Client: The target is an HxlR family transcriptional regulator from Amycolatopsis. The site spans helices, strands and loops, mixing charged and hydrophobic surfaces.

Target sequence: MPTPHTRAYGQFCGVARALELIGERWSLLIIRDLVLGAKRYDELQAGLPKIPPSILSARLNDLEATGVIRRRVRAELDAGLVYELTQYGSELDHIVLDLGLWGARSLNKPAADDVVTLDAAILSLYTTFRPESAEGVQITFEIRYDDRMTVHALVEDGAVKVGEGRFPGADLVVRTGHNAALLDLMSGQLTAAAAIRSGKLSIEGEVADLELFAQLFHVPAAPEPASGIAVH

Starting nanobody: QVQLQESGGGLVQPGGSLRLSCAASGDTFRIYVMGWYRQSPGKQRELVATITSHGTTDHVYSVKGRFTISRENAKNAWYLQMNSLKPEDTGVYYCHAKLSVLESSWGQGTQVTVSS

Co-folded model of the target and the binder:
Amino acid sequence: MPTPHTRAYGQFCGVARALELIGERWSLLIIRDLVLGAKRYDELQAGLPKIPPSILSARLNDLEATGVIRRRVRAELDAGLVYELTQYGSELDHIVLDLGLWGARSLNKPAADDVVTLDAAILSLYTTFRPESAEGVQITFEIRYDDRMTVHALVEDGAVKVGEGRFPGADLVVRTGHNAALLDLMSGQLTAAAAIRSGKLSIEGEVADLELFAQLFHVPAAPEPASGIAVH
Amino acid sequence: QVQLQESGGGLVQPGGSLRLSCAASGDTFRIYVMGWYRQSPGKQRELVATITSHGTTDHVYSVKGRFTISRENAKNAWYLQMNSLKPEDTGVYYCHAKLSVLESSWGQGTQVTVSS
Repeated sequence: MPTPHTRAYGQFCGVARALELIGERWSLLIIRDLVLGAKRYDELQAGLPKIPPSILSARLNDLEATGVIRRRVRAELDAGLVYELTQYGSELDHIVLDLGLWGARSLNKPAADDVVTLDAAILSLYTTFRPESAEGVQITFEIRYDDRMTVHALVEDGAVKVGEGRFPGADLVVRTGHNAALLDLMSGQLTAAAAIRSGKLSIEGEVADLELFAQLFHVPAAPEPASGIAVH
Repeated sequence: QVQLQESGGGLVQPGGSLRLSCAASGDTFRIYVMGWYRQSPGKQRELVATITSHGTTDHVYSVKGRFTISRENAKNAWYLQMNSLKPEDTGVYYCHAKLSVLESSWGQGTQVTVSS
């Protein structure tokens, strides 16, 4: 049983306390992957392919000990174990999503072994969605990430509902490869026409609907990194 | 905004049944997960079950085989069918709607009392 009464940074500060609870490497990514619902251990592992299993176990134990997550037996899994955010932990949903949007502003091209997980894709659509741009709009999008996964977004008059899987009859189907084109489109750094011409995105539907997608899901442009500093 | 109103609570003997209803109004299109939670006196509010917009359910193990969450699309209504009720099921039952990752709404609650 951990006894987490000490302040590791030696500072009486809420930010320092938050780092003590959730600041270990991988911890916020585990929390991110629990925002949309409970997960089995193997699902968490699959969403974080580079995490060593012993580290995943340690992070889960620590997050549970501090009351950020709990483990629970789920009836549908016939005594199967899942992890989920507690009510206390779920107060981090807002914080994690804002942190993600802030970080997305300076993302570069993905490394060859980078991944886009299902949860990250769903969350990115919710965090980039601009209700004010969706007033009076009714449109459905399907976004395919190579042949690995698909998400869909239903936009209805200032609101969005995002889900896993294909949506038969979607107004626009977007196929993206392992590149930053979708992000560049959402940030205004790439036009829909240019994304299609370059082959970085392909669509089934109208180019105008891809332009509308970029208006509905927006990432503010990031400042340039300082010269000589590596961006991770 | 979404407004939620629970109904169907009451006093019932052990082994009995109740059906709780949660009626939703307002921006109900946005609801992607609906849940039932319960709170016994002096305890924290706890999850009972959830249902997604696609019908995928998640029930806590303690209600396995006894409680069933469901949705009636035409009425913007969600239900919790509660069978084989036990005294430990006593509490205030709340419905909870997730409208987006950052936005949710709670109902006012309905009392369920299981006693002989």

Consultant: Structures and outcomes here are computed, not measured, with each effect reflecting how a model rates the predicted interface. Numbering runs sequentially along each chain, not by an antibody scheme.

Client: The first step is D58N/V101L. The binder's CDR2 residue D58 forms salt bridges with target R72 and R74, while V101 in CDR3 rests against target L97, L123 and Y126.

Consultant: The pair ranks far worse than the start. No reliable pose emerges, and this step alone cannot separate the two replacements.

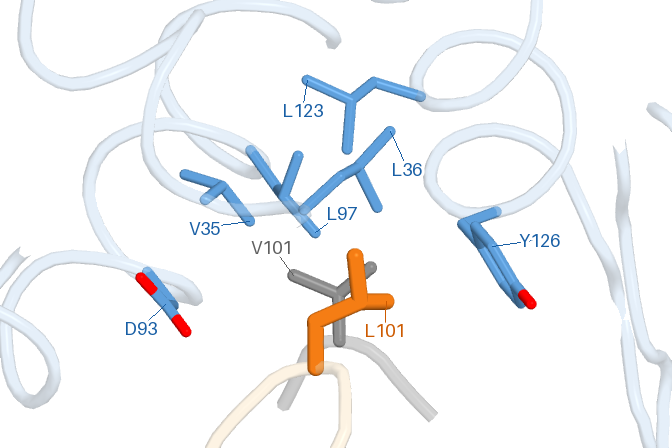
V101L near target L97, L123 and Y126, with the old side chain gray, the new one orange and target residues blue. Only one of the repeated predictions is pictured each time, with dashes for its possible hydrogen bonds; the text goes by what most predictions agree on, which may be fewer bonds.

Client: What about S53D/H54N in CDR2? S53 grazes target K161, and H54 has no lasting contact.

Consultant: This is predicted to boost binding and becomes the running best. D53 forms a salt bridge with target K161, while N54 stays unengaged. The charge pairing is the likely reason, though neither replacement is isolated.

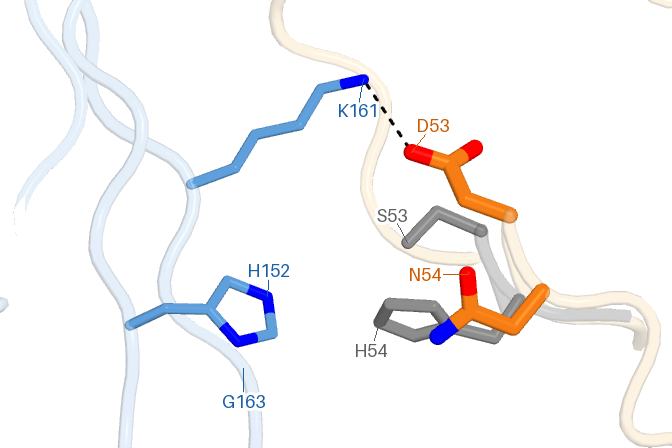
S53D/H54N near target H152, K161 and G163.

Client: Next is D53Q/H59W. D53 pairs with target K161, and H59, also in CDR2, hydrogen-bonds to target E76 and the backbone of A75.

Consultant: It ranks far worse than the running best, with no dependable pose. Lost charge, added bulk or both could be responsible.

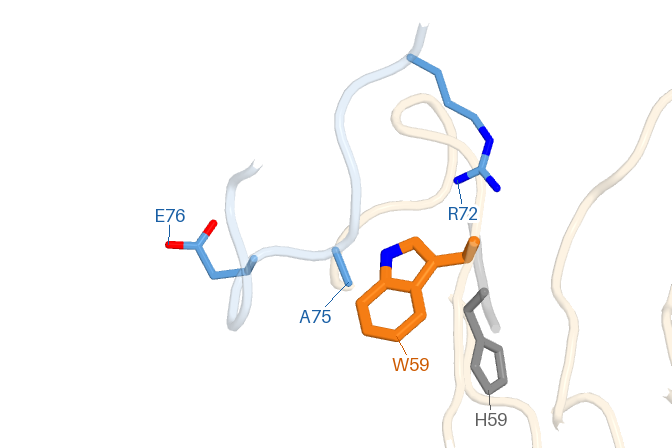
H59W near target R72, A75 and E76.

Client: And D53W alone, at the residue paired with target K161?

Consultant: Predicted binding is about unchanged, so D53 stays. The tryptophan lies against target H152, L154 and K161, suggesting that packing can stand in for the salt bridge.

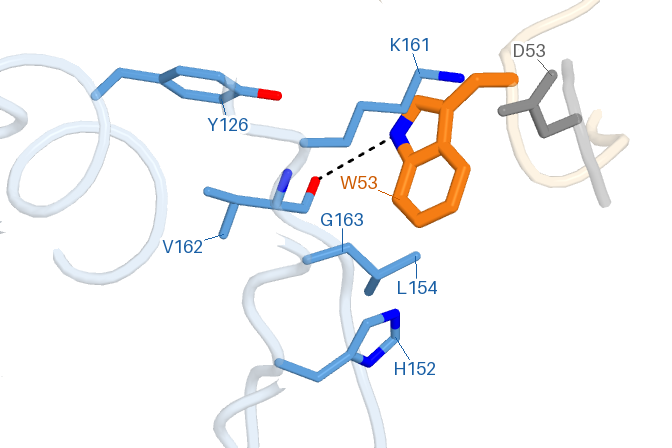
D53W near target H152, L154 and K161.

Client: How does F29H/V101W fare? F29 in CDR1 contacts target E156, A159 and K161, and V101 meets target L97, L123 and Y126.

Consultant: It is predicted to bind far worse and cannot be placed with confidence. A more polar ring at 29 or a much larger residue at 101 might be the cause.

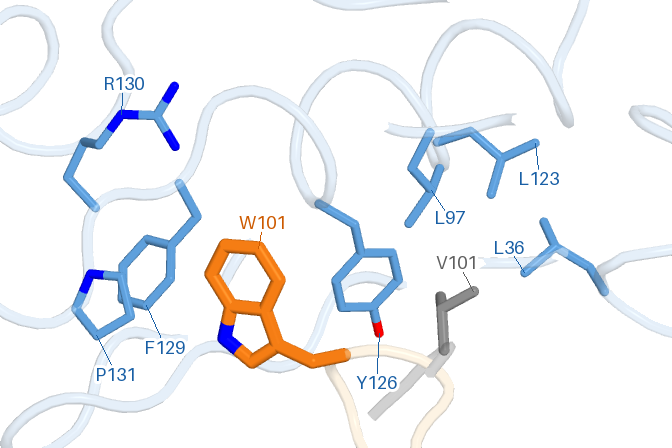
V101W near target L97, L123, Y126 and F129.

Client: What does V101L do by itself, where valine touches those same three target residues?

Consultant: It ranks about level, and valine stays. Leucine packs only against target Y126 yet is tolerated. That points toward D58N as the problem in the first step, although the background differs.

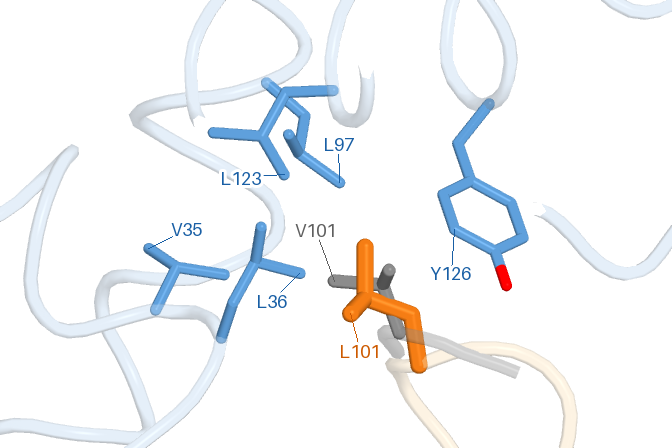
V101L near target L36, L97, L123 and Y126.

Client: Then H59Y, replacing the histidine that hydrogen-bonds to target A75 and E76?

Consultant: That is predicted to diminish binding sharply. Without a trustworthy pose, I can only infer that the larger ring fails to reproduce histidine's polar fit against this target loop.

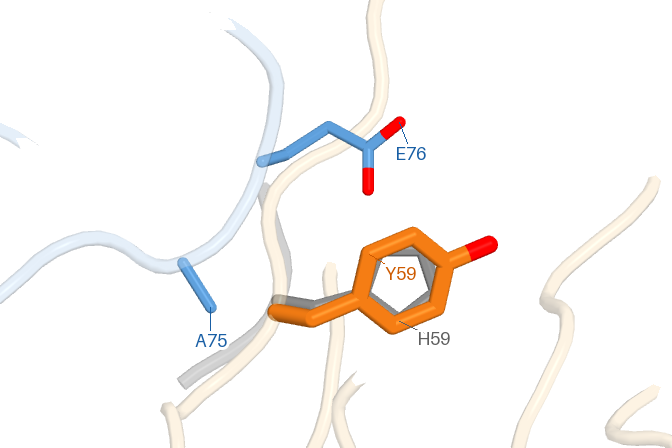
H59Y near target A75 and E76.

Client: What about D58S? Besides bridging to target R72 and R74, D58 has a backbone hydrogen bond with target E76, whose like charge lies close.

Consultant: The design ranks far worse, and its placement is uncertain. A neutral serine cannot balance two arginines, which probably outweighs any relief from repulsion.

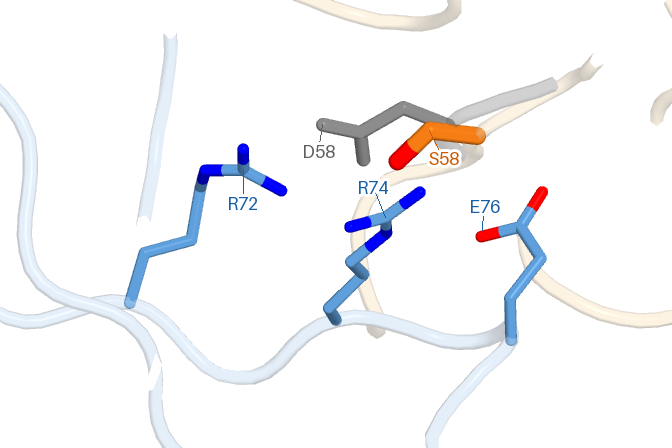
D58S, laid onto the earlier design's pose, near target R72, R74 and E76.

Client: And F29L/D58N? F29 lies on target E156, A159 and K161, and D58 engages the two target arginines.

Consultant: Predicted binding is far worse, with no convincing pose. The effect of F29L is unresolved, but every step that neutralizes D58 has so far fared badly.

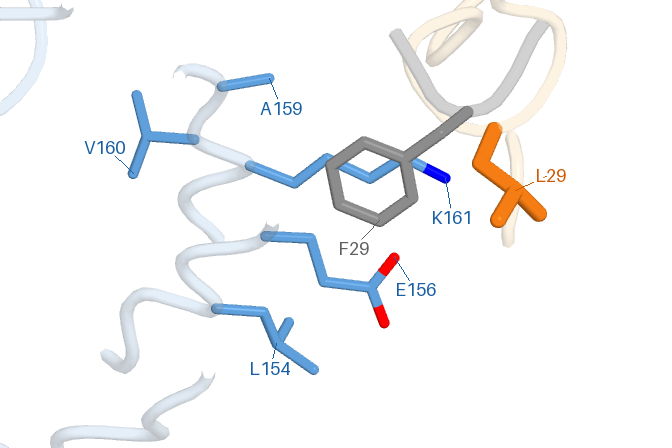
F29L, laid onto the earlier design's pose, near target L154, E156, A159 and K161.

Client: Next comes Y32V in CDR1, where tyrosine only brushes target L36 and Y126.

Consultant: It ranks better and joins the running best. Valine itself just skims target Y126 and K161. Elsewhere, binder F29 gains contact with target V160, and binder K98 gains a hydrogen bond to the target's V35 backbone and a salt bridge with its D93, although binder L102 loses target H94. Removing a bulky ring may let neighboring residues settle.

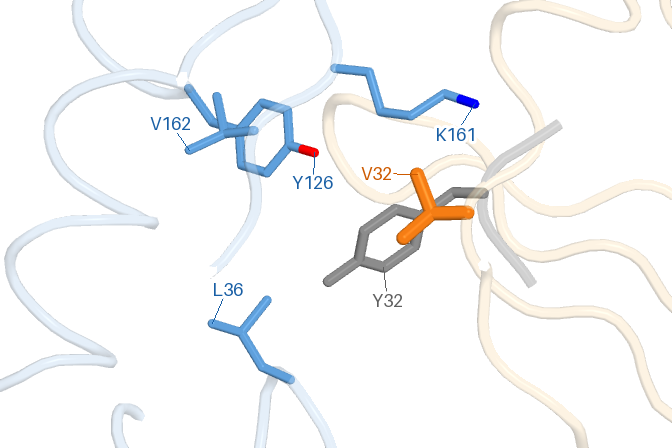
Y32V near target L36, Y126 and K161.

Client: What of I31L/S100G? I31 in CDR1 has a backbone hydrogen bond with target K161. S100 in CDR3 leans on target Y126 and hydrogen-bonds to the target's V160 backbone.

Consultant: Together they are predicted to boost binding, and both carry forward. L31 and G100 hardly touch the target, but binder V101 regains target L97 and L123, and binder L102 regains target H94. Binder K98 loses its salt bridge, V101 a backbone hydrogen bond to target H94, and L102 its contact with target V35. Glycine's flexibility may help seat the hydrophobic tip of CDR3, but the credit cannot be divided.

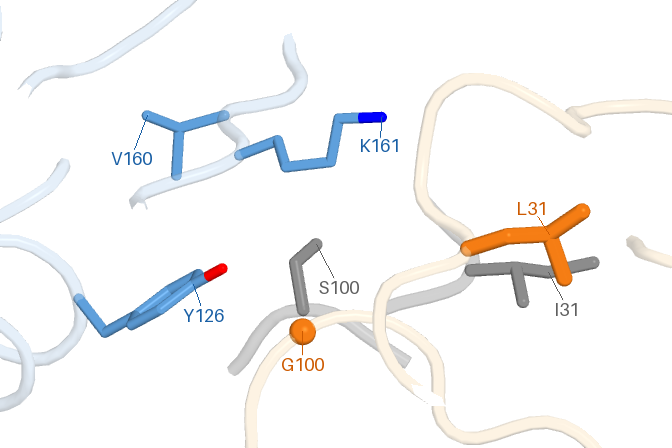
I31L/S100G near target Y126, V160 and K161.

Client: How about F29Q? F29 now covers target L154, E156, A159, V160 and K161, with a backbone hydrogen bond to K161.

Consultant: This one is predicted to bind worse. Glutamine makes only glancing contact with target E156 and K161, so these strands seem to prefer a broad hydrophobic ring to a flexible amide.

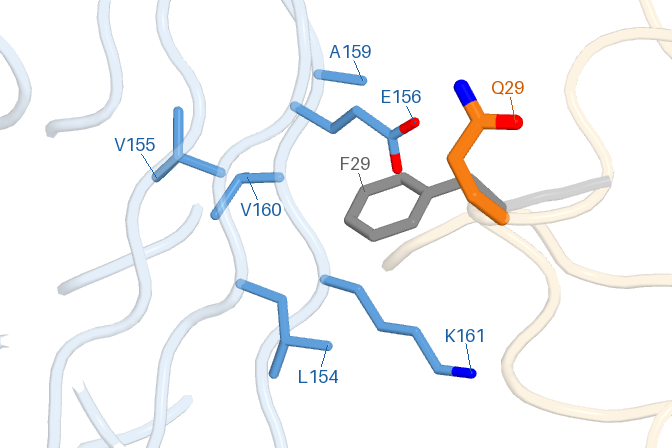
F29Q near target L154, E156, A159, V160 and K161.

Client: And R30S/G100V? R30 in CDR1 rests on target A159, while G100 grazes target Y126.

Consultant: It ranks worse. S30 scarcely reaches target A159 and K161, although V100 packs against target Y126 and binder K98 recovers its salt bridge with target D93. Lost arginine packing or a stiffer CDR3 could outweigh those gains, but the contacts don't settle it.

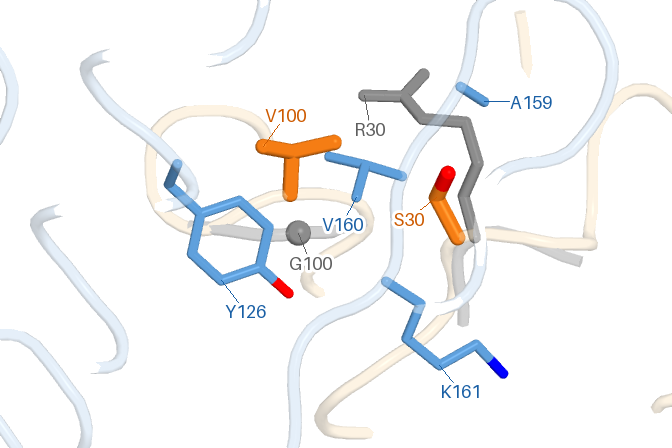
R30S/G100V near target Y126, A159, V160 and K161.

Client: What happens with D58E, at the aspartate that bridges target R72 and R74?

Consultant: It is predicted to diminish binding. Glutamate keeps the bridge to target R72 but merely packs against R74 and E76. Binder T57 loses its hydrogen bonds to those two residues, and binder H59 its packing on E76. The charge is the same, so the extra length probably disturbs the network.

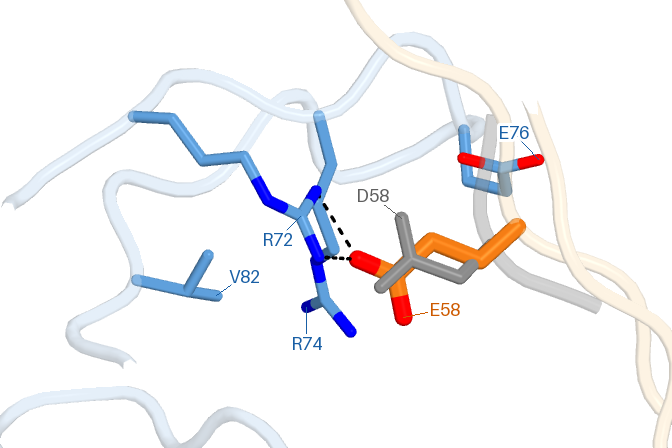
D58E near target R72, R74 and E76.

Client: Consider F29S/G100N. F29 spreads over the target strands around L154 and K161, and G100 lightly touches target Y126.

Consultant: The pair ranks far worse. S29 barely reaches target E156 and K161, while N100 packs against target Y126. Binder V101 gains target V35, and binder L102 loses target D93. Losing the ring plausibly contributes, as with F29Q, and replacing glycine may add to the cost.

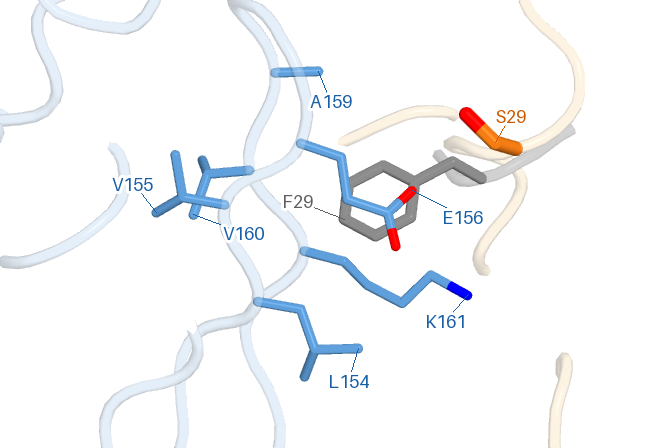
F29S near target L154, E156, A159, V160 and K161.

Client: And H59F? H59 bonds to the target's A75 backbone, and both packs against and hydrogen-bonds to target E76.

Consultant: Predicted binding diminishes greatly. Phenylalanine keeps the A75 bond and the packing, but not the hydrogen bonds to E76. Binder T57 and D58 also lose backbone hydrogen bonds with target R74 and E76, respectively. Since tyrosine also fares badly, histidine's compact shape and ring nitrogens probably matter more than aromaticity.

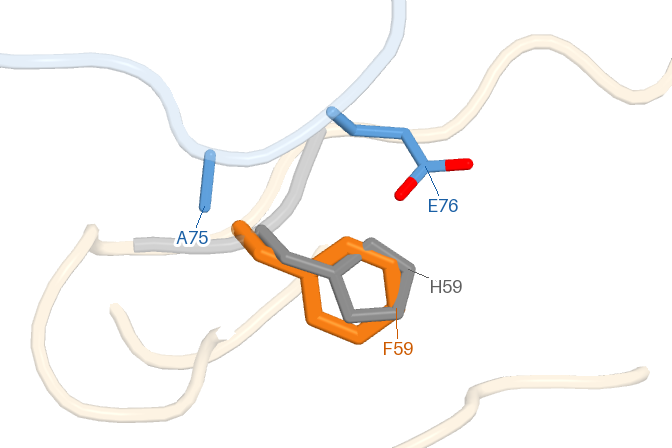
H59F near target A75 and E76.

Client: Which design is best overall?

Consultant: The one carrying I31L/Y32V/S53D/H54N/S100G, which ranks far better than the start and has a confidently predicted interface.

Final sequence: QVQLQESGGGLVQPGGSLRLSCAASGDTFRLVVMGWYRQSPGKQRELVATITDNGTTDHVYSVKGRFTISRENAKNAWYLQMNSLKPEDTGVYYCHAKLGVLESSWGQGTQVTVSS

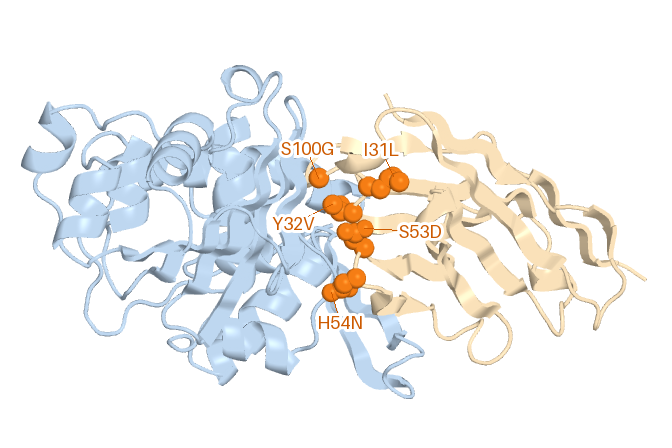
The whole final complex, with the target pale blue, the binder pale orange and side chains that differ from the start as orange spheres.

Client: So what does this target want from a binder?

Consultant: The predictions favor three anchors. The first is polar: binder D58, short and acidic, meets target R72 and R74, while binder T57 and H59 hydrogen-bond to target E76. Framework Y61 and K64 extend that patch to target V73 and D78. The second is the aromatic binder F29 across the target strands near K161, with nearby binder position 53 accepting aspartate or tryptophan. The third is hydrophobic: binder V101 and L102 against the target helices around L97.

Between the anchors, they favor valine over tyrosine at binder position 32, and L31 together with G100. They disfavor neutralizing or lengthening D58, exchanging H59 for a larger aromatic residue, and making position 29 polar.